Nanobody variants against an Aliivibrio HPt domain-containing protein

The target was an HPt domain-containing protein from Aliivibrio, possibly a single domain of it: MINIEMLDDMFGGDKEITQQLFELYLEENATTGDIILTQYESNDLSALFHTSHTLSGALGNLCEMDILPKIKEIEAAAKTENTPNKETIDTVIEGLNKIKEQMRNHLSS

The starting binder was a nanobody of 115 residues: QLQLVESGGGLVQAGGSMRLSCAASRNIILFAMGWHRQAPGKQRELVAKIDGSITNYADSVKGRFTISRDNTKNTVYLQMNSLKVEDTAVYYCAADNGLIRLEYWGQGTQVTVSS

Folding the sequences together gives this model.
């Protein structure tokens, strides 16, 4: 999950920056879980590496702490041309959905 | 899905001036904005970038080109003065947010500088 307190502190307590960043993330990442699943099912490890590498960087910058290690597992496997564990893929997809819910709830409070 | 649309390109004589505009489909306050260009047979190169109040320019355009932005109009500008034939290229508007790894490109606008 996103550590919202840490993220707000990183922006000097400017909650408007955090809100705008969540709006931008949600707008752009609505289907990222579906993209990962498609890349996994088609065994497109080059694309899966790129997607997981980009996502790892983005969520790390957003102070995400729980699913980030699982995303890094996918990235590492794909980097060495190995298929990631299906359980890890499913965990990441479920986690991305929970992150979307966390952001939506924050924007509506 | 940020969309960028360039305008203002065309034909201009050497020594002339031209202003390019880039209209964004949404608020650009969280983006670094830039202009790149690609001349025939060459690689795309950064021309100018604006990130907050900080501007950067390619050496070949310093003192001649000015990048600016109007966040209230979601628009970025490139003022090009003292144009040279070597400035002939397709000019692309770009936007990026490094925190969440976003990068967007416009379709480009042709600038042709005639002698």
């Amino acid at each position: 999950m996103i550590n919202i307190e840490m993220l707000d502190d990183m922006f000097g307590g400017d909650k408007e920056i955090t809100q705008q960043l969540f709006e931008l993330y949600l707008e752009e990442n609505a289907t990222t879980g579906d993209i990962i699943l498609t890349q996994y099912e088609s065994n497109d490890l080059s694309a899966l590496f790129h997607t997981s590498h980009t996502l790892s960087g983005a969520l790390g910058n957003l102070c995400e702490m729980d699913i980030l290690p699982k995303i890094k597992e996918i990235e590492a496997a794909a980097k060495t041309e190995n298929t990631p564990n299906k359980e890890t893929i499913d965990t990441v997809i479920e986690g991305l959905n929970k992150i979307k819910e966390q952001m939506r709830n924050h924007l509506s409070s | 899905q940020l969309q960028l649309v360039e305008s203002g390109g065309g034909l201009v004589q050497a020594g002339g001036s031209m202003r390019l505009s880039c209209a964004a489909s949404r608020n650009i306050i969280l983006f670094a904005m830039g202009w790149h260009r690609q001349a025939p047979g060459k690689q795309r190169e950064l021309v100018a970038k604006i990130d907050g109040s900080i501007t950067n320019y390619a050496d070949s355009v310093k003192g001649r080109f000015t990048i600016s932005r109007d966040n209230t109009k979601n628009t970025v500008y490139l003022q090009m003065n003292s144009l040279k034939v070597e400035d002939t290229a397709v000019y692309y508007c770009a936007a990026d947010n490094g925190l969440i790894r976003l990068e967007y490109w416009g379709q480009g606008t042709q600038v042709t500088v005639s002698s």

The site lay on the target's helices, where hydrophobic F11, L21, L24, Y25 and L62 sat alongside polar Q20 and N61 and acidic E27 and E28. Numbering runs sequentially along each chain, with no antibody scheme. Every structure, and every verdict on whether a mutation helped, hurt or left binding alone, came from computation rather than measurement.

We began with I100Y, exchanging a branched side chain in the binder's CDR3 loop for an aromatic ring. The starting design could not be placed reliably on the target, so I100 had no assignable contacts. The variant came out behind in the prediction. Its placement was also uncertain, leaving no structural explanation.

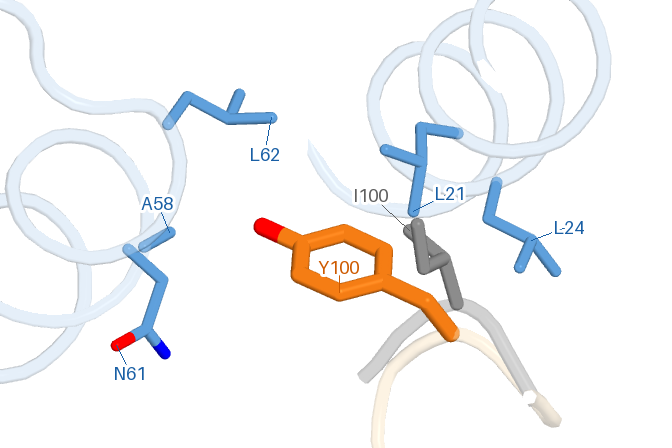
I100Y is shown with the old binder laid onto the new pose, the old side chain in gray, the new one in orange, and target L21, L24, A58, N61 and L62 in blue. These views use one predicted model apiece and draw its polar contacts as dashes; the description keeps to bonds found in a majority of the models.

Round two, N97I, made a polar CDR3 residue hydrophobic, again with no known contacts to start from. Computed binding went down. No dependable pose emerged to show why, and N97 stayed.

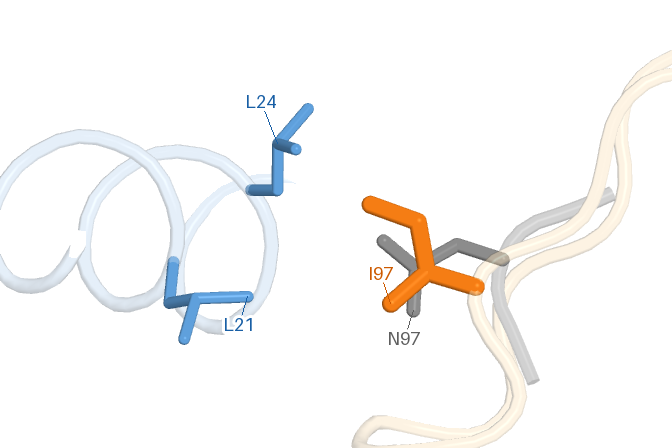
N97I is shown with target L21 and L24.

Round three moved to CDR1, where R26P replaced an arginine whose partners were likewise unknown. This came out behind in the prediction, with the pose still unresolved. Proline removes a charge and restricts the backbone, and either could have mattered.

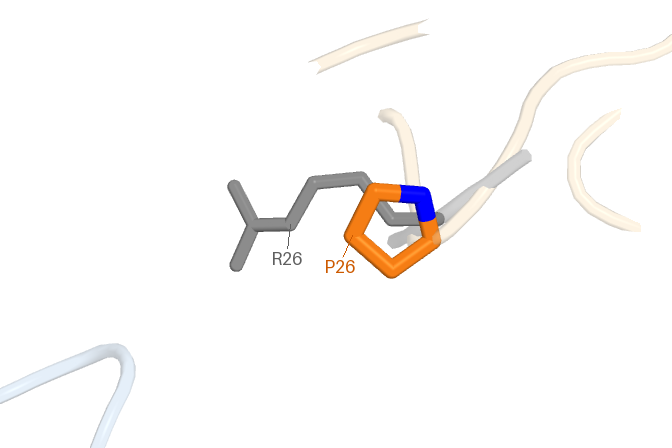
R26P is shown with the old binder laid onto the new pose and no target residue near enough to draw.

Back in CDR3, L99S traded a leucine, also without defined contacts, for a small polar serine. Computed binding fell, and the starting design remained the parent sequence. Lost hydrophobic surface was a possible cause, though there was no reliable pose to check.

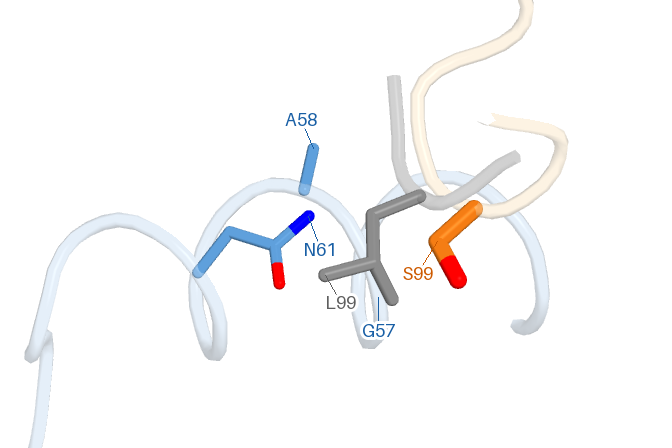
L99S is shown with target G57, A58 and N61, the old binder laid onto the new pose.

Round five, G98S, added a side chain to the neighbouring CDR3 glycine, whose place against the target was undetermined. The variant came out far ahead in the prediction and became the parent sequence. The binder now had a credible pose, yet S98 only grazed target N61, so direct contact hardly explained the gain. Glycine is unusually flexible, and replacing it may have steadied the loop.

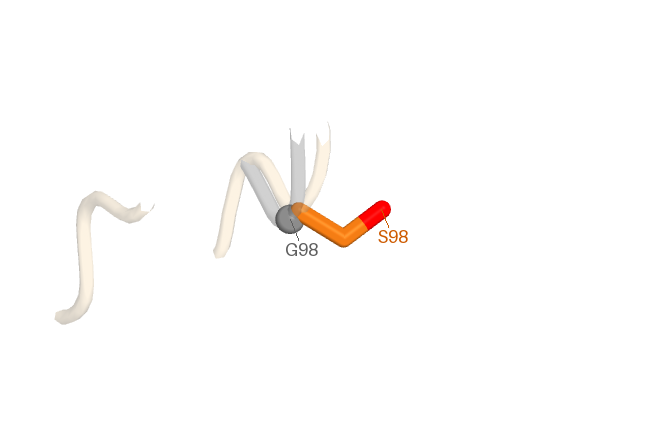
G98S is shown with no target residue close enough to draw.

Next came R26H in CDR1. In the new parent sequence, R26 rested against target L24 and formed a salt bridge with target E27. Computed binding went down. H26 kept no consistent contact with the target, probably because histidine is shorter and mostly uncharged, a poor substitute for arginine opposite a glutamate.

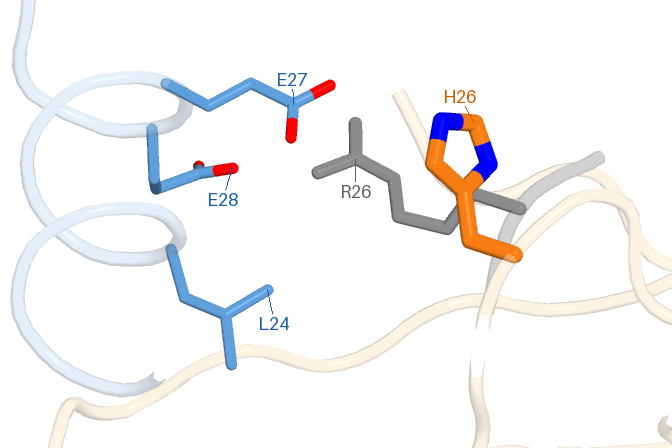
R26H is shown with target L24, E27 and E28.

Round seven, F31V, changed a CDR1 phenylalanine that also lay against target L24. In the prediction, the variant finished far behind. It had no trustworthy pose, suggesting that valine was too small to replace the ring's broad hydrophobic contact.

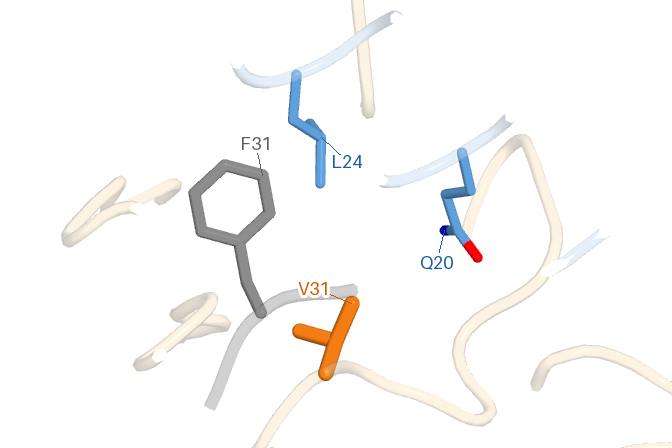
F31V is shown with target Q20 and L24.

With L99H we returned to CDR3. L99 nestled against target F11, L21 and N61, and its backbone hydrogen-bonded to N61. Computed binding dropped sharply, and the binder's placement became uncertain. Histidine could in principle make the same backbone bond, so the likelier problem was a polar side chain among hydrophobic partners, which would also fit the earlier serine result.

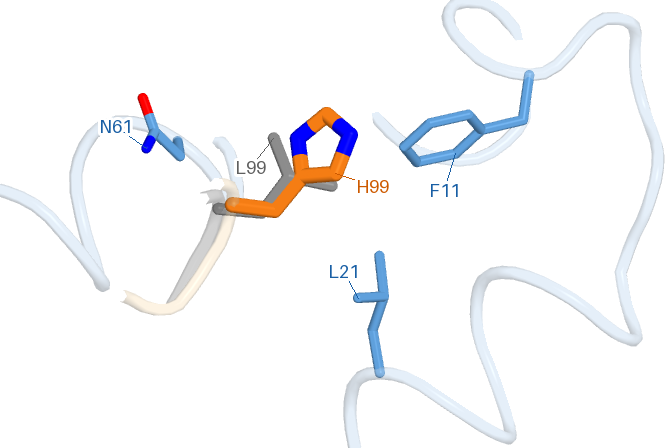
L99H is shown with target F11, L21 and N61.

Round nine was I100L, at a CDR3 isoleucine that contacted target L21, L24, Y25 and L62. Leucine came out ahead in the prediction and joined S98 in the parent sequence. It touched the same residues, so new partners did not account for the gain. Leucine branches one carbon farther from the backbone, which may have suited this hydrophobic patch better.

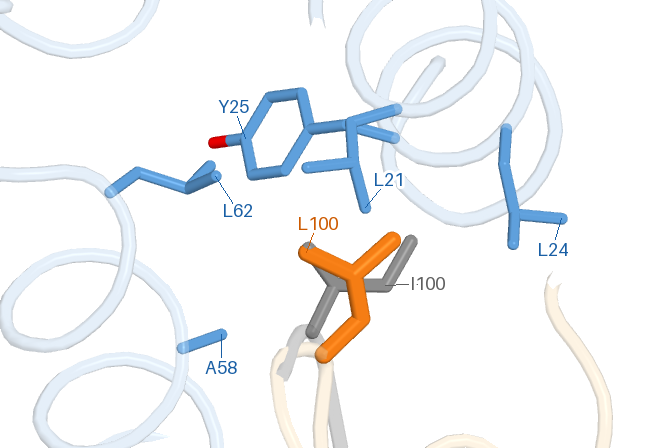
I100L is shown with target L21, L24, Y25, A58 and L62.

Then L100R put a long, charged side chain where leucine met target L21, L24, Y25 and L62. Computed binding went far down. No reliable pose remained, plausibly because burying a charge among those nonpolar surfaces was too costly.

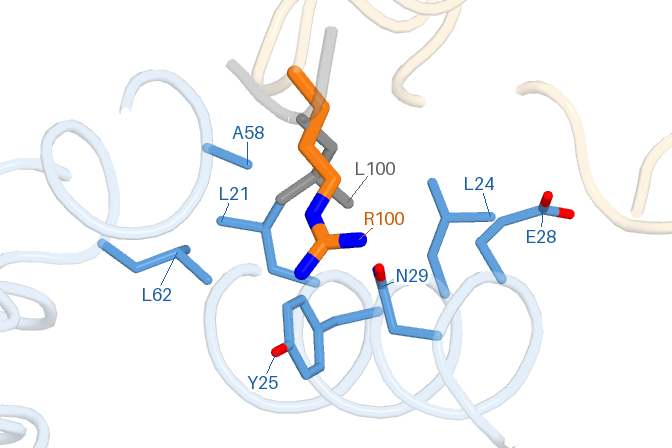
L100R is shown laid onto the earlier design's pose, with target residues including L21, L24, Y25, E28 and L62.

Round eleven, L30P, altered a CDR1 leucine that leaned on target Q20 and L21. The prediction put it behind the parent sequence. P30 touched target L24 instead, while binder N97 gained a contact with L24 and binder R26 lost its own. Proline seemed to have rearranged the loop without making up for what leucine supplied.

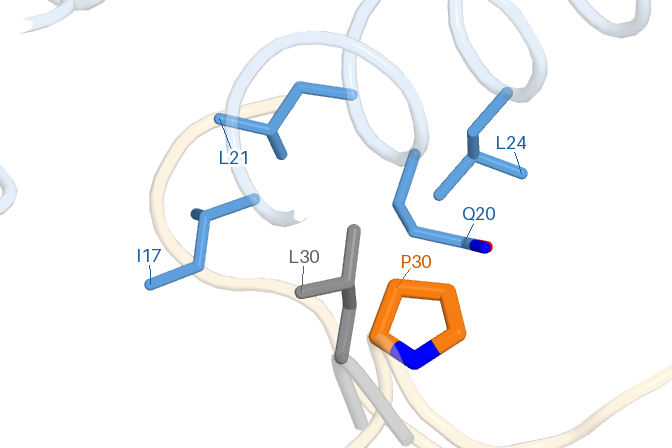
L30P is shown with target I17, Q20, L21 and L24.

In CDR3, R101K swapped one positive side chain for another at a position lying against target G57. Computed binding held about level, and the parent sequence kept R101. K101 reached both G57 and A58 of the target, which suggested that either long, basic side chain could cover this stretch of small residues.

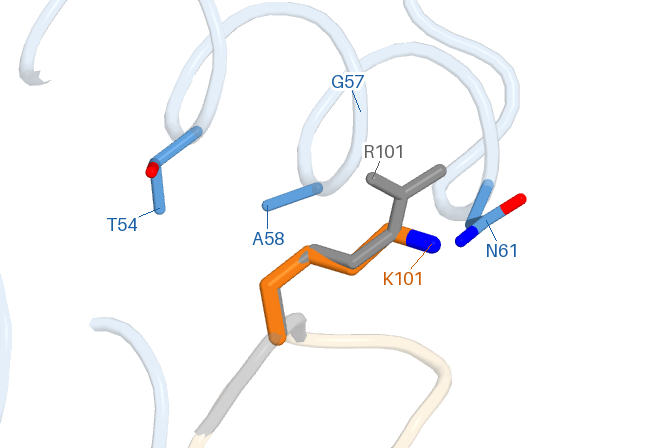
R101K is shown with target T54, G57, A58 and N61.

Round thirteen, L100W, placed tryptophan at the CDR3 position facing target L21, L24, Y25 and L62. It came out far behind in the prediction and could not be positioned with confidence. Tryptophan is largely hydrophobic, so its bulk and rigid shape were the more likely obstacles.

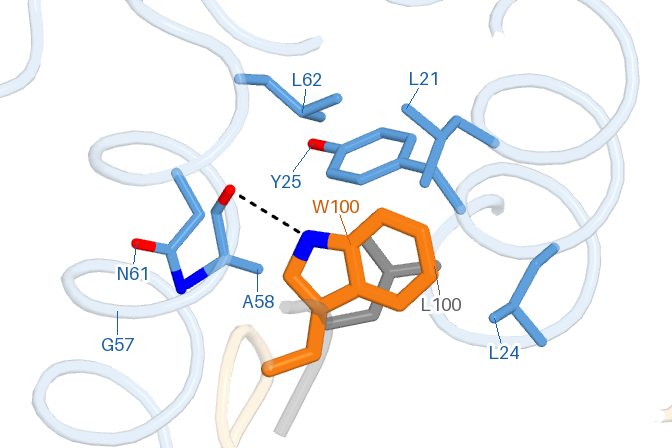
L100W is shown with target residues including L21, L24, Y25, N61 and L62.

With S98H we revisited the CDR3 serine that just brushed target N61. Computed binding was essentially unchanged, and S98 stayed. Histidine made similarly slight contact with N61. That such different side chains performed alike supported the idea that the benefit here came from replacing glycine.

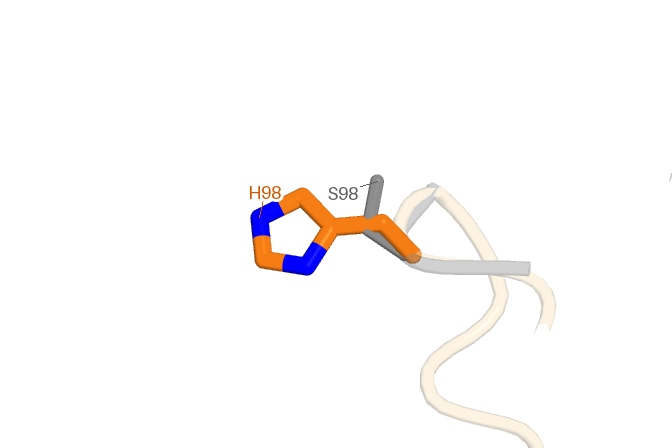
S98H is shown with no target residue within drawing distance.

Round fifteen, R101S, replaced the CDR3 arginine covering target G57 with a short, neutral residue. Down went computed binding. S101 lost that contact and only skimmed target T54. Taken with lysine, this pointed to a need for length, positive charge or both, which these mutations could not separate.

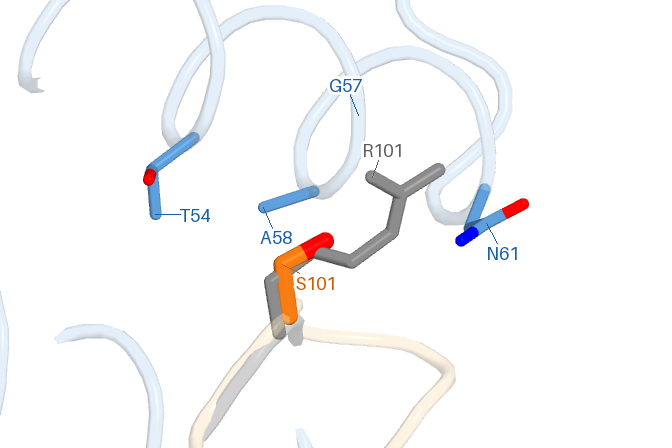
R101S is shown with target T54, G57, A58 and N61.

Round sixteen, L100Y, introduced tyrosine in place of the CDR3 leucine seated against target L21, L24, Y25 and L62. The variant landed far behind in the prediction, with no dependable pose. As with tryptophan, an aromatic ring probably fitted poorly where a compact aliphatic side chain had sat.

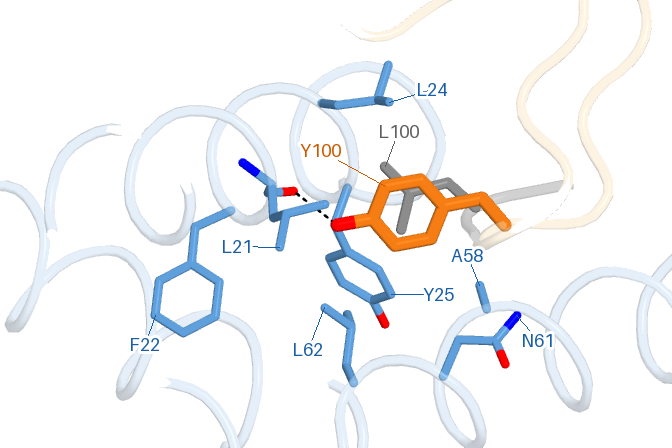
L100Y is shown with target residues including L21, F22, L24, Y25 and L62.

The best design overall carried G98S and I100L, and came out far ahead of the start in the prediction, with a moderately confident interface. Its sequence was: QLQLVESGGGLVQAGGSMRLSCAASRNIILFAMGWHRQAPGKQRELVAKIDGSITNYADSVKGRFTISRDNTKNTVYLQMNSLKVEDTAVYYCAADNSLLRLEYWGQGTQVTVSS

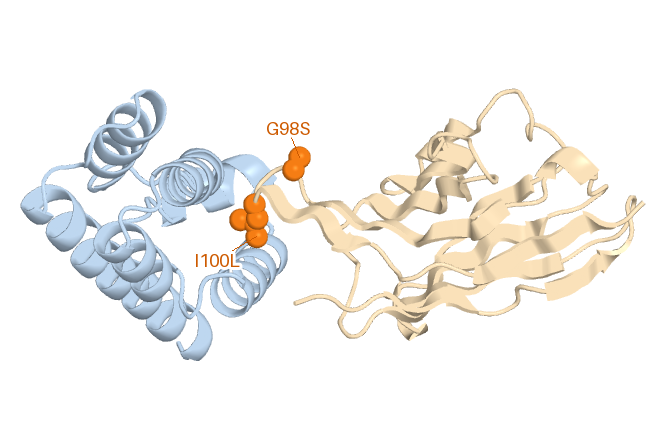
The whole final complex is shown with the target in pale blue, the binder in pale orange, and the side chains from G98S and I100L as orange spheres.

So what did this target want from a binder? The predictions favored a hydrophobic centre in CDR3, with L99 against target F11 and L21, its backbone bonded to target N61, and L100 against target L21, L24, Y25 and L62. Beside that pair, they favored serine or histidine over glycine at binder position 98, and a long, basic side chain at 101. In CDR1, they favored leucine at 30, phenylalanine at 31 against target L24, and arginine at 26 paired with target E27. Binder L102 also met target L24 and E28, and binder Y104 hydrogen-bonded to E28, though neither position was varied.

The choices to avoid in the binder, by the same predictions, were polar replacements at 99, aromatic rings or arginine at 100, shorter residues like those tried at 26 and 31, serine at 101, and proline at either 26 or 30.